# Designing a nanobody against a DUF4158 domain-containing protein

Our target is a DUF4158 domain-containing protein from a Poribacteria bacterium: MPKPTASTTYFFTQAEHEILKSICAYMVGVPCDTALDIPVITIDTFVKQLPKTLRTQLRFALFLFQWAPVIFIGKLRHFTQLDPPDAVRYIDTWAKSRLGVRRKLFRGLRDIAFLGYYSAR

Our starting nanobody, numbered sequentially rather than by an antibody scheme, is: QVQLVESGGALVQPGGSLRLSCAASGFTFNIPIMRWYRQAPGKEREWVAGINYIIDTTSYEDSVKGRFTISRDDARNTVYLQMNSLKPEDTAVYYCAAFVVDYGGFFSLYEYWGQGTQVTVSS

Every structure and outcome here is a computed prediction, and real binding may differ.

## Valine in place of Ile55, isoleucine in place of Phe106

We begin with two binder loops. Ile55, in CDR2, rests on target Thr45. Phe106, in CDR3, lies among the target's helical residues Leu54, Gln57, Leu58, Lys104, Leu105 and Gly108.

Binding-wise, this variant is predicted to be badly impaired, with no reliable placement on the target. Both side chains shrink, so lost packing is plausible, but we cannot separate their effects. The starting design remains the current lead.

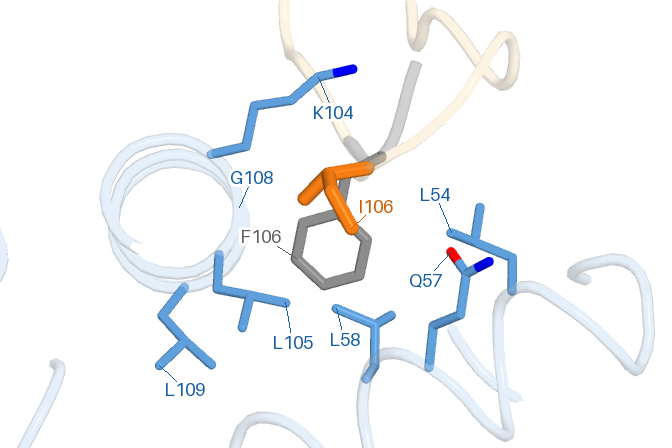
Isoleucine (orange) in place of Phe106 (gray), with target residues in blue, including Leu54, Leu58 and Leu105. Only one of the repeated predictions is pictured each time, with dashes for its possible hydrogen bonds; the text goes by what most predictions agree on, which may be fewer bonds.

## Valine in place of Phe107, serine in place of Leu109

In CDR3, Phe107 touches target Phe46, Asp111 and Ile112. Leu109 meets target Asp111, Phe114 and Leu115, and its backbone hydrogen-bonds to that aspartate.

With both changes, predicted affinity will probably stay put. Val107 touches only target Ile112, while Ser109 keeps the backbone bond and adds a side-chain bond to target Asp111. Binder Phe99 now covers target Phe114 and Leu115, perhaps compensating for the smaller side chains. We keep neither change.

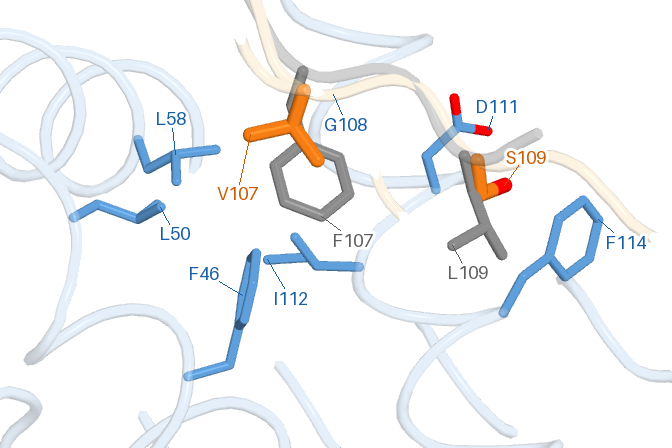
Valine in place of Phe107 and serine in place of Leu109, near target Phe46, Asp111, Ile112 and Phe114.

## Histidine in place of Ile54, valine in place of Phe106

Ile54, in CDR2, nestles against target Thr42, Thr45, Phe46 and Leu115, while Phe106 occupies the target's leucine-rich patch.

If we apply this pair, modelled binding goes down sharply, and no convincing complex emerges. Histidine may be too polar for its site, or valine too short, or both. The current lead stands.

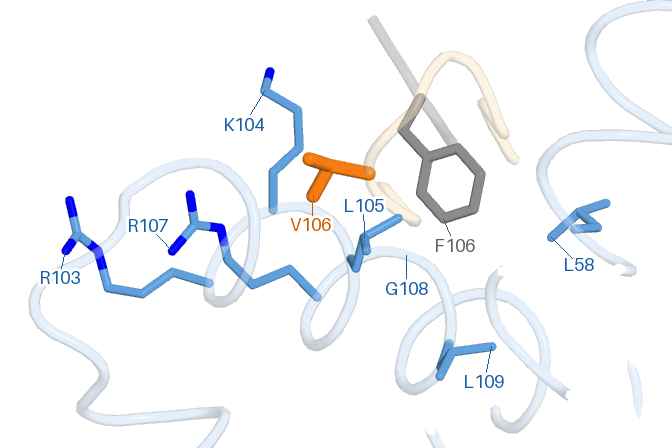
Valine in place of Phe106, overlaid on the earlier design's pose, near target Leu58, Lys104 and Leu105.

## Arginine in place of Ser59

Ser59, also in CDR2, only grazes target Ala120.

Arginine here is likely a setback for predicted binding. It hydrogen-bonds to the backbone of target Ala120 and lies against target Arg121. Bringing two positive side chains together may cost more than those contacts return, and we keep the serine.

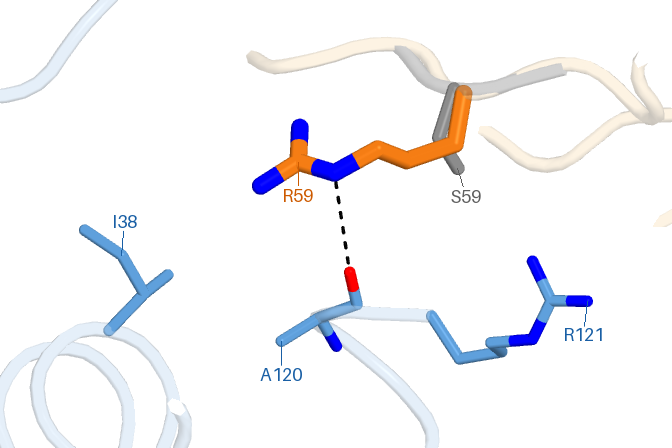
Arginine in place of Ser59, with target Ile38, Ala120 and Arg121.

## Methionine in place of Ile54

Now we change Ile54 alone, where it meets target Thr42, Thr45, Phe46 and Leu115.

The methionine variant's computed binding is severely impaired, and its position on the target is uncertain. Methionine is hydrophobic too, so the site may need isoleucine's compact, branched shape. Ile54 stays.

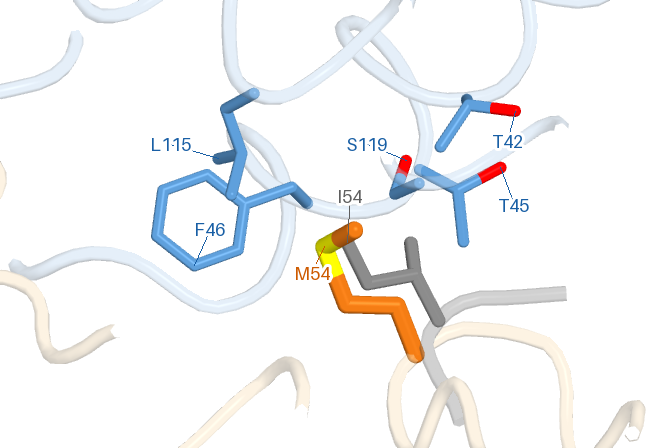
Methionine in place of Ile54, with target Thr42, Thr45, Phe46 and Leu115.

## Glutamate in place of Ile55, alanine in place of Tyr103

Ile55 leans on target Thr45, and the ring of Tyr103, in CDR3, covers target Phe46, Leu50 and Leu54.

With these changes, affinity is expected to decrease greatly. No dependable bound arrangement appears. Adding charge at one packing site and removing a ring from another could each be costly, and we carry neither forward.

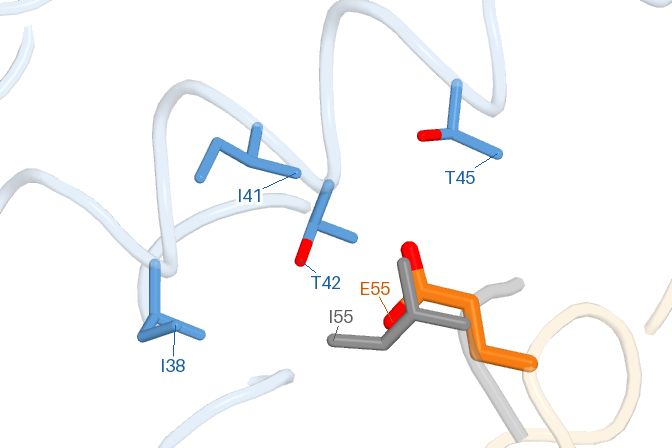
Glutamate in place of Ile55, overlaid on the earlier design's pose, near target Ile38, Ile41, Thr42 and Thr45.

## Tyrosine in place of Phe99

Phe99, early in CDR3, makes only glancing contact with target Tyr118.

If we put tyrosine here, predicted binding goes up. Tyr99 now rests properly against target Tyr118. We see no new hydrogen bond from the added hydroxyl, so better seating of the ring is the likelier explanation. This variant becomes the current lead.

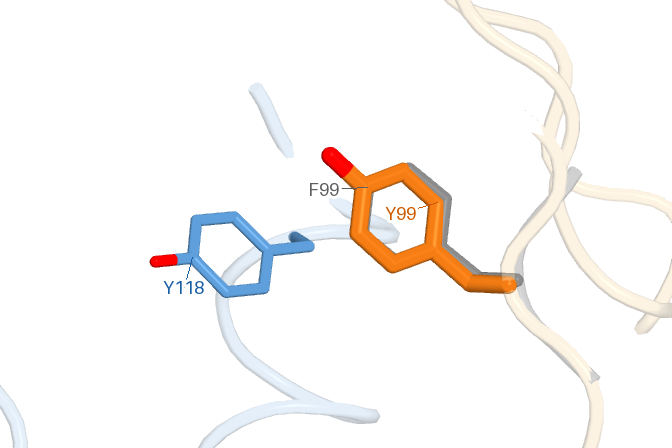
Tyrosine in place of Phe99, beside target Tyr118.

## Isoleucine in place of Phe107, arginine in place of Ser108

In the current lead, Phe107 touches target Phe46, Asp111, Ile112 and Leu115. Its neighbor Ser108 scarcely reaches target Asp111.

This pair is likely an improvement in modelled binding. Ile107 fits against target Leu58 and Ile112, and Arg108 forms a salt bridge with target Asp111, despite lying near target Arg107 and Arg110. Binder Trp47, in the framework, also gains a hydrogen bond to the backbone of target Arg121. Either packing or charge pairing could be responsible, and we carry both changes forward.

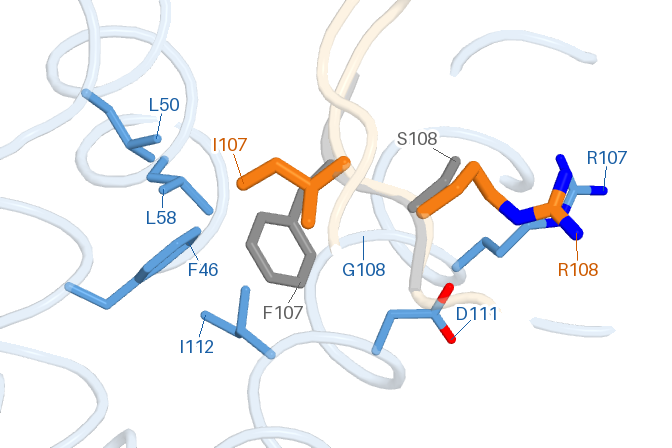
Isoleucine in place of Phe107 and arginine in place of Ser108, near target Leu58, Arg107, Asp111 and Ile112.

## Isoleucine in place of Phe106

Here Phe106 changes alone. Its ring still spans target Leu54, Gln57, Leu58, Lys104, Leu105 and Gly108.

Binding-wise, the variant is predicted to be impaired. Ile106 touches only target Lys104 and Arg107, leaving the leucines behind. The patch seems to need the ring's reach, which also fits both earlier variants that shortened this side chain. We retain Phe106.

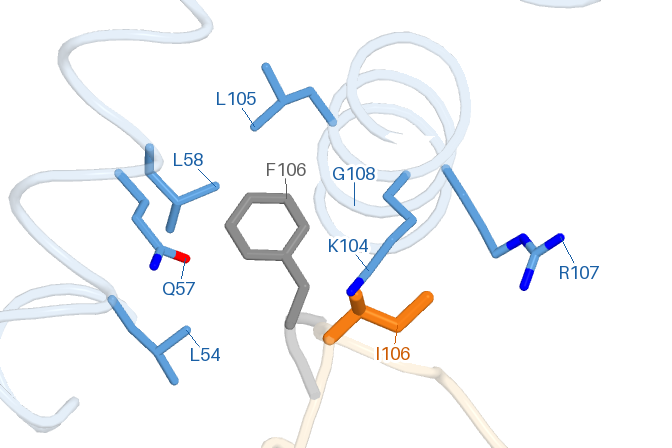
Isoleucine in place of Phe106, with target Leu54, Leu58, Lys104 and Arg107.

## Tyrosine in place of Arg35

Over in CDR1, Arg35 lies against target Tyr118 and hydrogen-bonds to the backbone of target Arg121.

With tyrosine here, computed affinity decreases steeply. The binder finds no trustworthy placement, so we have no new contacts to explain why. The current lead keeps its arginine.

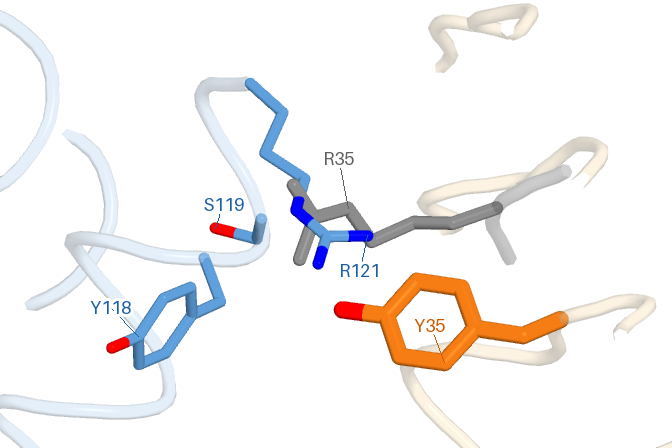
Tyrosine in place of Arg35, with target Tyr118, Ser119 and Arg121.

## Methionine in place of both Tyr103 and Ile107

Tyr103 now covers target Leu50, Pro51 and Leu54, while Ile107 contacts target Leu58 and Ile112.

If both become methionine, binding is expected to go down a long way. Met103 retains target Leu50 and Leu54, but Met107 shifts to target Phe46, Leu50 and Gly108. Meanwhile, binder Phe106 loses target Leu54 and Leu58. The flexible replacements may have unseated that ring, and we discard both.

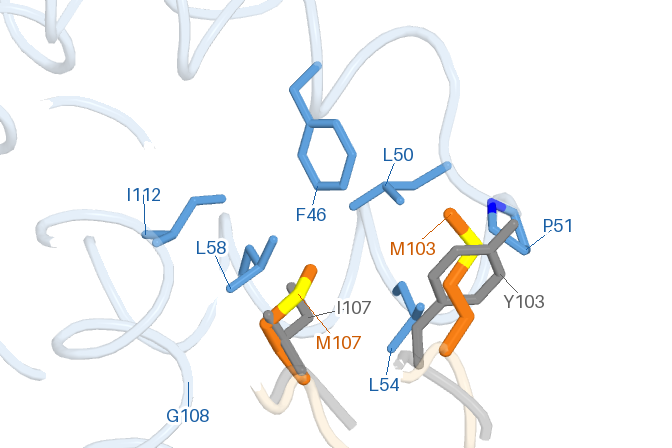
Methionine in place of Tyr103 and Ile107, near target Phe46, Leu50, Leu54 and Ile112.

## Arginine in place of Leu109

Leu109 sits against target Asp111, Phe114 and Leu115, with its backbone bonded to the aspartate.

Arginine is likely a major setback, as the prediction yields no credible complex. Serine was tolerated here in an earlier pair, so I suspect length and charge beside hydrophobic residues matter more than polarity alone. Leu109 stays.

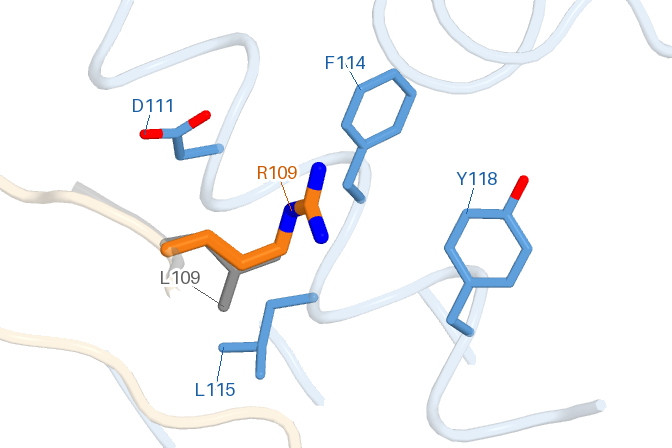
Arginine in place of Leu109, with target Asp111, Phe114, Leu115 and Tyr118.

## Aspartate in place of Gly105

Gly105, in CDR3, just brushes target Lys104.

For the aspartate variant, modelled binding is essentially unchanged. Asp105 forms salt bridges with target Lys104 and Arg107, but binder Arg108 loses its bridge to target Asp111. Those effects may cancel, and we leave the glycine in place.

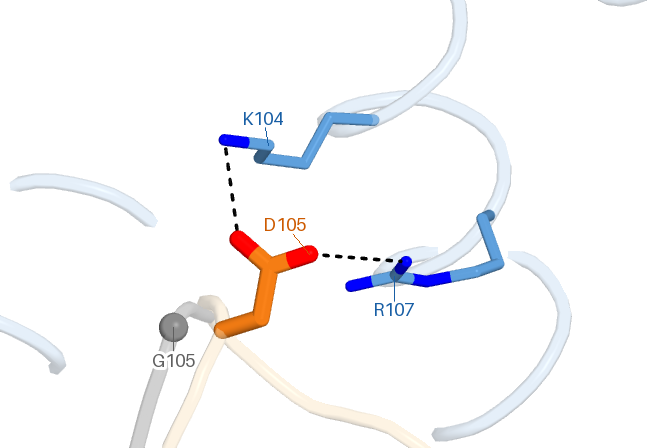
Aspartate in place of Gly105, beside target Lys104 and Arg107.

## Threonine in place of Asn52, proline in place of Ile55

Back in CDR2, Asn52 hydrogen-bonds to target Thr42 and Ser119, and Ile55 contacts target Thr45.

With this pair, predicted affinity will probably decrease greatly. Thr52 touches target Ser119 without those bonds, Pro55 moves onto target Thr42, and binder Arg35 and Trp47 lose their bonds to target Arg121. Lost hydrogen bonds or proline's backbone constraint could each contribute. We keep neither change.

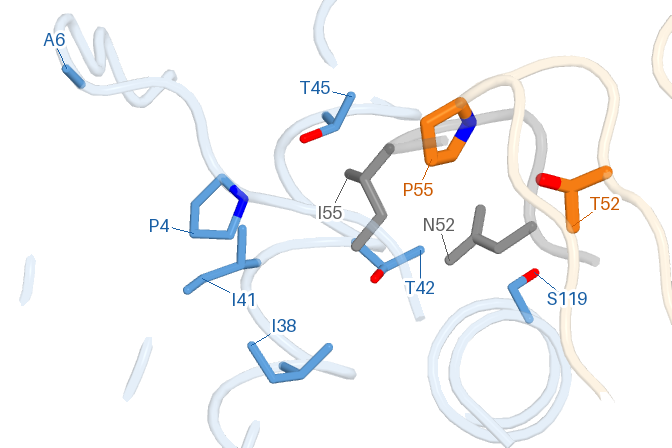
Threonine in place of Asn52 and proline in place of Ile55, near target Thr42, Thr45 and Ser119.

## Arginine in place of Glu111

The binder's Glu111, late in CDR3, has no consistent contact with the target.

If we reverse its charge with arginine, computed binding goes up. Arg111 makes no lasting contact either, so the contacts do not explain the gain. An effect on loop shape or overall charge is possible. This variant becomes the current lead.

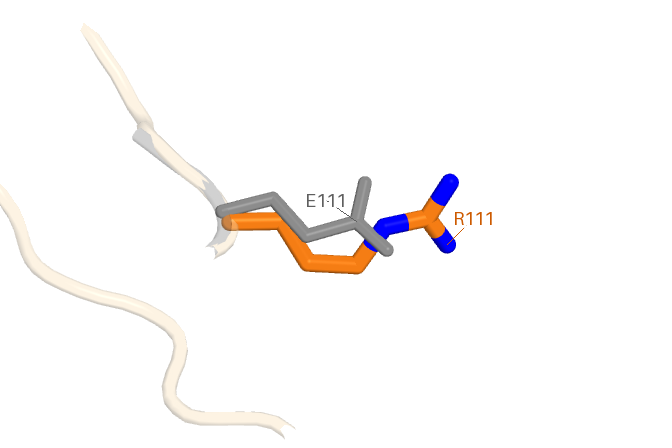
Arginine in place of Glu111, with no target residue near enough to show.

## Tyrosine in place of Arg35, asparagine in place of Leu109

Arg35 touches target Tyr118 and bonds to the backbone of target Arg121, close to that residue's positive charge. Leu109 still contacts target Asp111, Phe114 and Leu115.

Together, these changes are likely a large setback for predicted binding, leaving no well-defined complex. Asparagine may suit the hydrophobic surface poorly, but tyrosine alone was already damaging, so we cannot assign blame. The current lead holds.

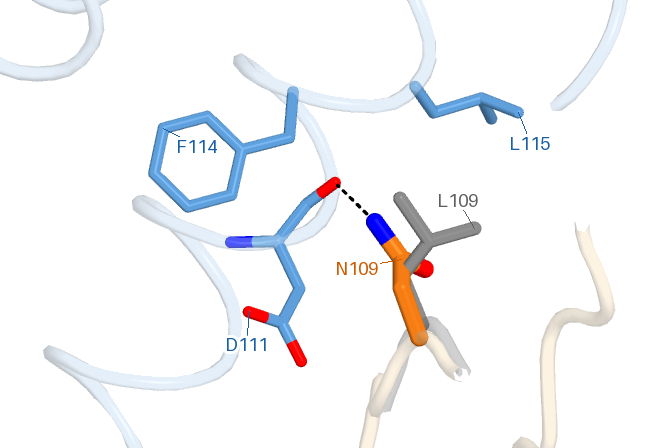
Asparagine in place of Leu109, with target Asp111, Phe114 and Leu115.

## Valine in place of Pro32, tyrosine in place of Arg35

Both changes fall in CDR1. Pro32 now only skims target Leu115, while Arg35 engages target Tyr118 and Arg121.

Binding-wise, this variant is predicted to be improved. Val32 reaches target Phe46. Tyr35 lies against target Tyr118 and Arg121 and hydrogen-bonds to the former's backbone, without arginine's charge repulsion. Binder Ile55 also gains target Ile38 and Ile41. Perhaps replacing proline lets the loop accommodate a tyrosine that it previously could not. Both changes enter the current lead.

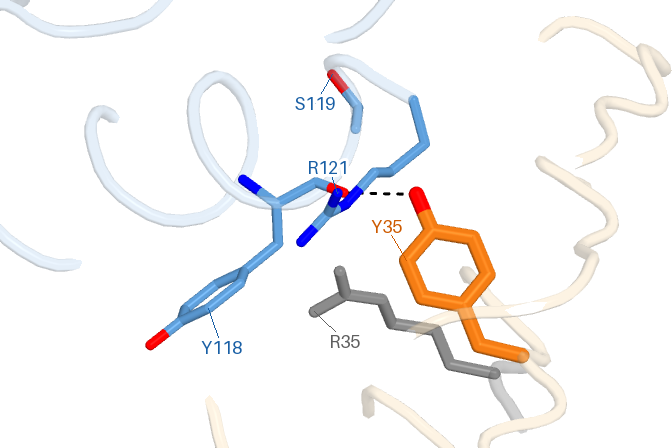
Tyrosine in place of Arg35, beside target Tyr118, Ser119 and Arg121.

## Arginine in place of Tyr35

We now keep Val32 and restore arginine where Tyr35 contacts target Tyr118 and Arg121.

With this reversal, affinity is expected to decrease. Arg35 still touches target Tyr118, but lacks both the hydrogen bond to that residue's backbone and the contact with target Arg121. Tyrosine therefore appears to contribute in its own right once Val32 is present, and we keep it.

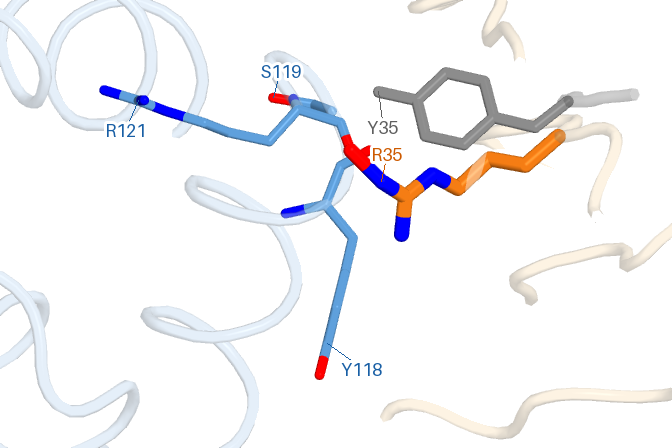
Arginine in place of Tyr35, beside target Tyr118, Ser119 and Arg121.

## The resulting design

The best design overall carries Val32, Tyr35, Tyr99, Ile107, Arg108 and Arg111, and is predicted to bind far better than the starting nanobody.

Its sequence is: QVQLVESGGALVQPGGSLRLSCAASGFTFNIVIMYWYRQAPGKEREWVAGINYIIDTTSYEDSVKGRFTISRDDARNTVYLQMNSLKPEDTAVYYCAAYVVDYGGFIRLYRYWGQGTQVTVSS

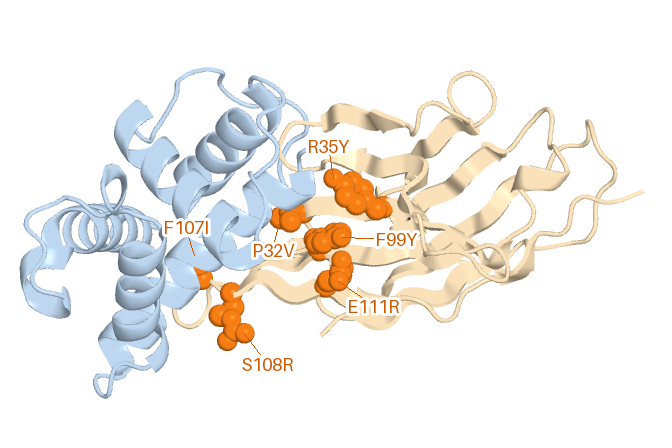
The whole final complex, with the target pale blue, the binder pale orange and side chains that differ from the start as orange spheres.

## What this target wants from a binder

The predictions favor closely fitted hydrophobic side chains against the target's helices. In CDR3, that means an aromatic Phe106 on target Leu54, Leu58 and Leu105. In CDR2, it means a branched Ile54 against target Phe46 and Leu115. Binder Tyr103, Ile107 and Ile55 extend this packing, and Asn52 bonds to target Thr42, although none of these four is tested alone.

Around target Tyr118, the predictions favor tyrosines at binder positions 99 and 35, the latter only alongside Val32 in these variants. At target Asp111, they favor a design with a salt bridge from Arg108 and a backbone bond from an uncharged residue at 109. They also prefer arginine to glutamate at binder position 111, for reasons that remain unclear.

They argue against shrinking Phe106, putting methionine at binder position 54 or at 103 and 107 together, combining Thr52 with Pro55, or placing arginine at binder positions 59 or 109. An added hydrogen bond or salt bridge does not guarantee better predicted binding, so judge each change along with what its neighbors gain or lose.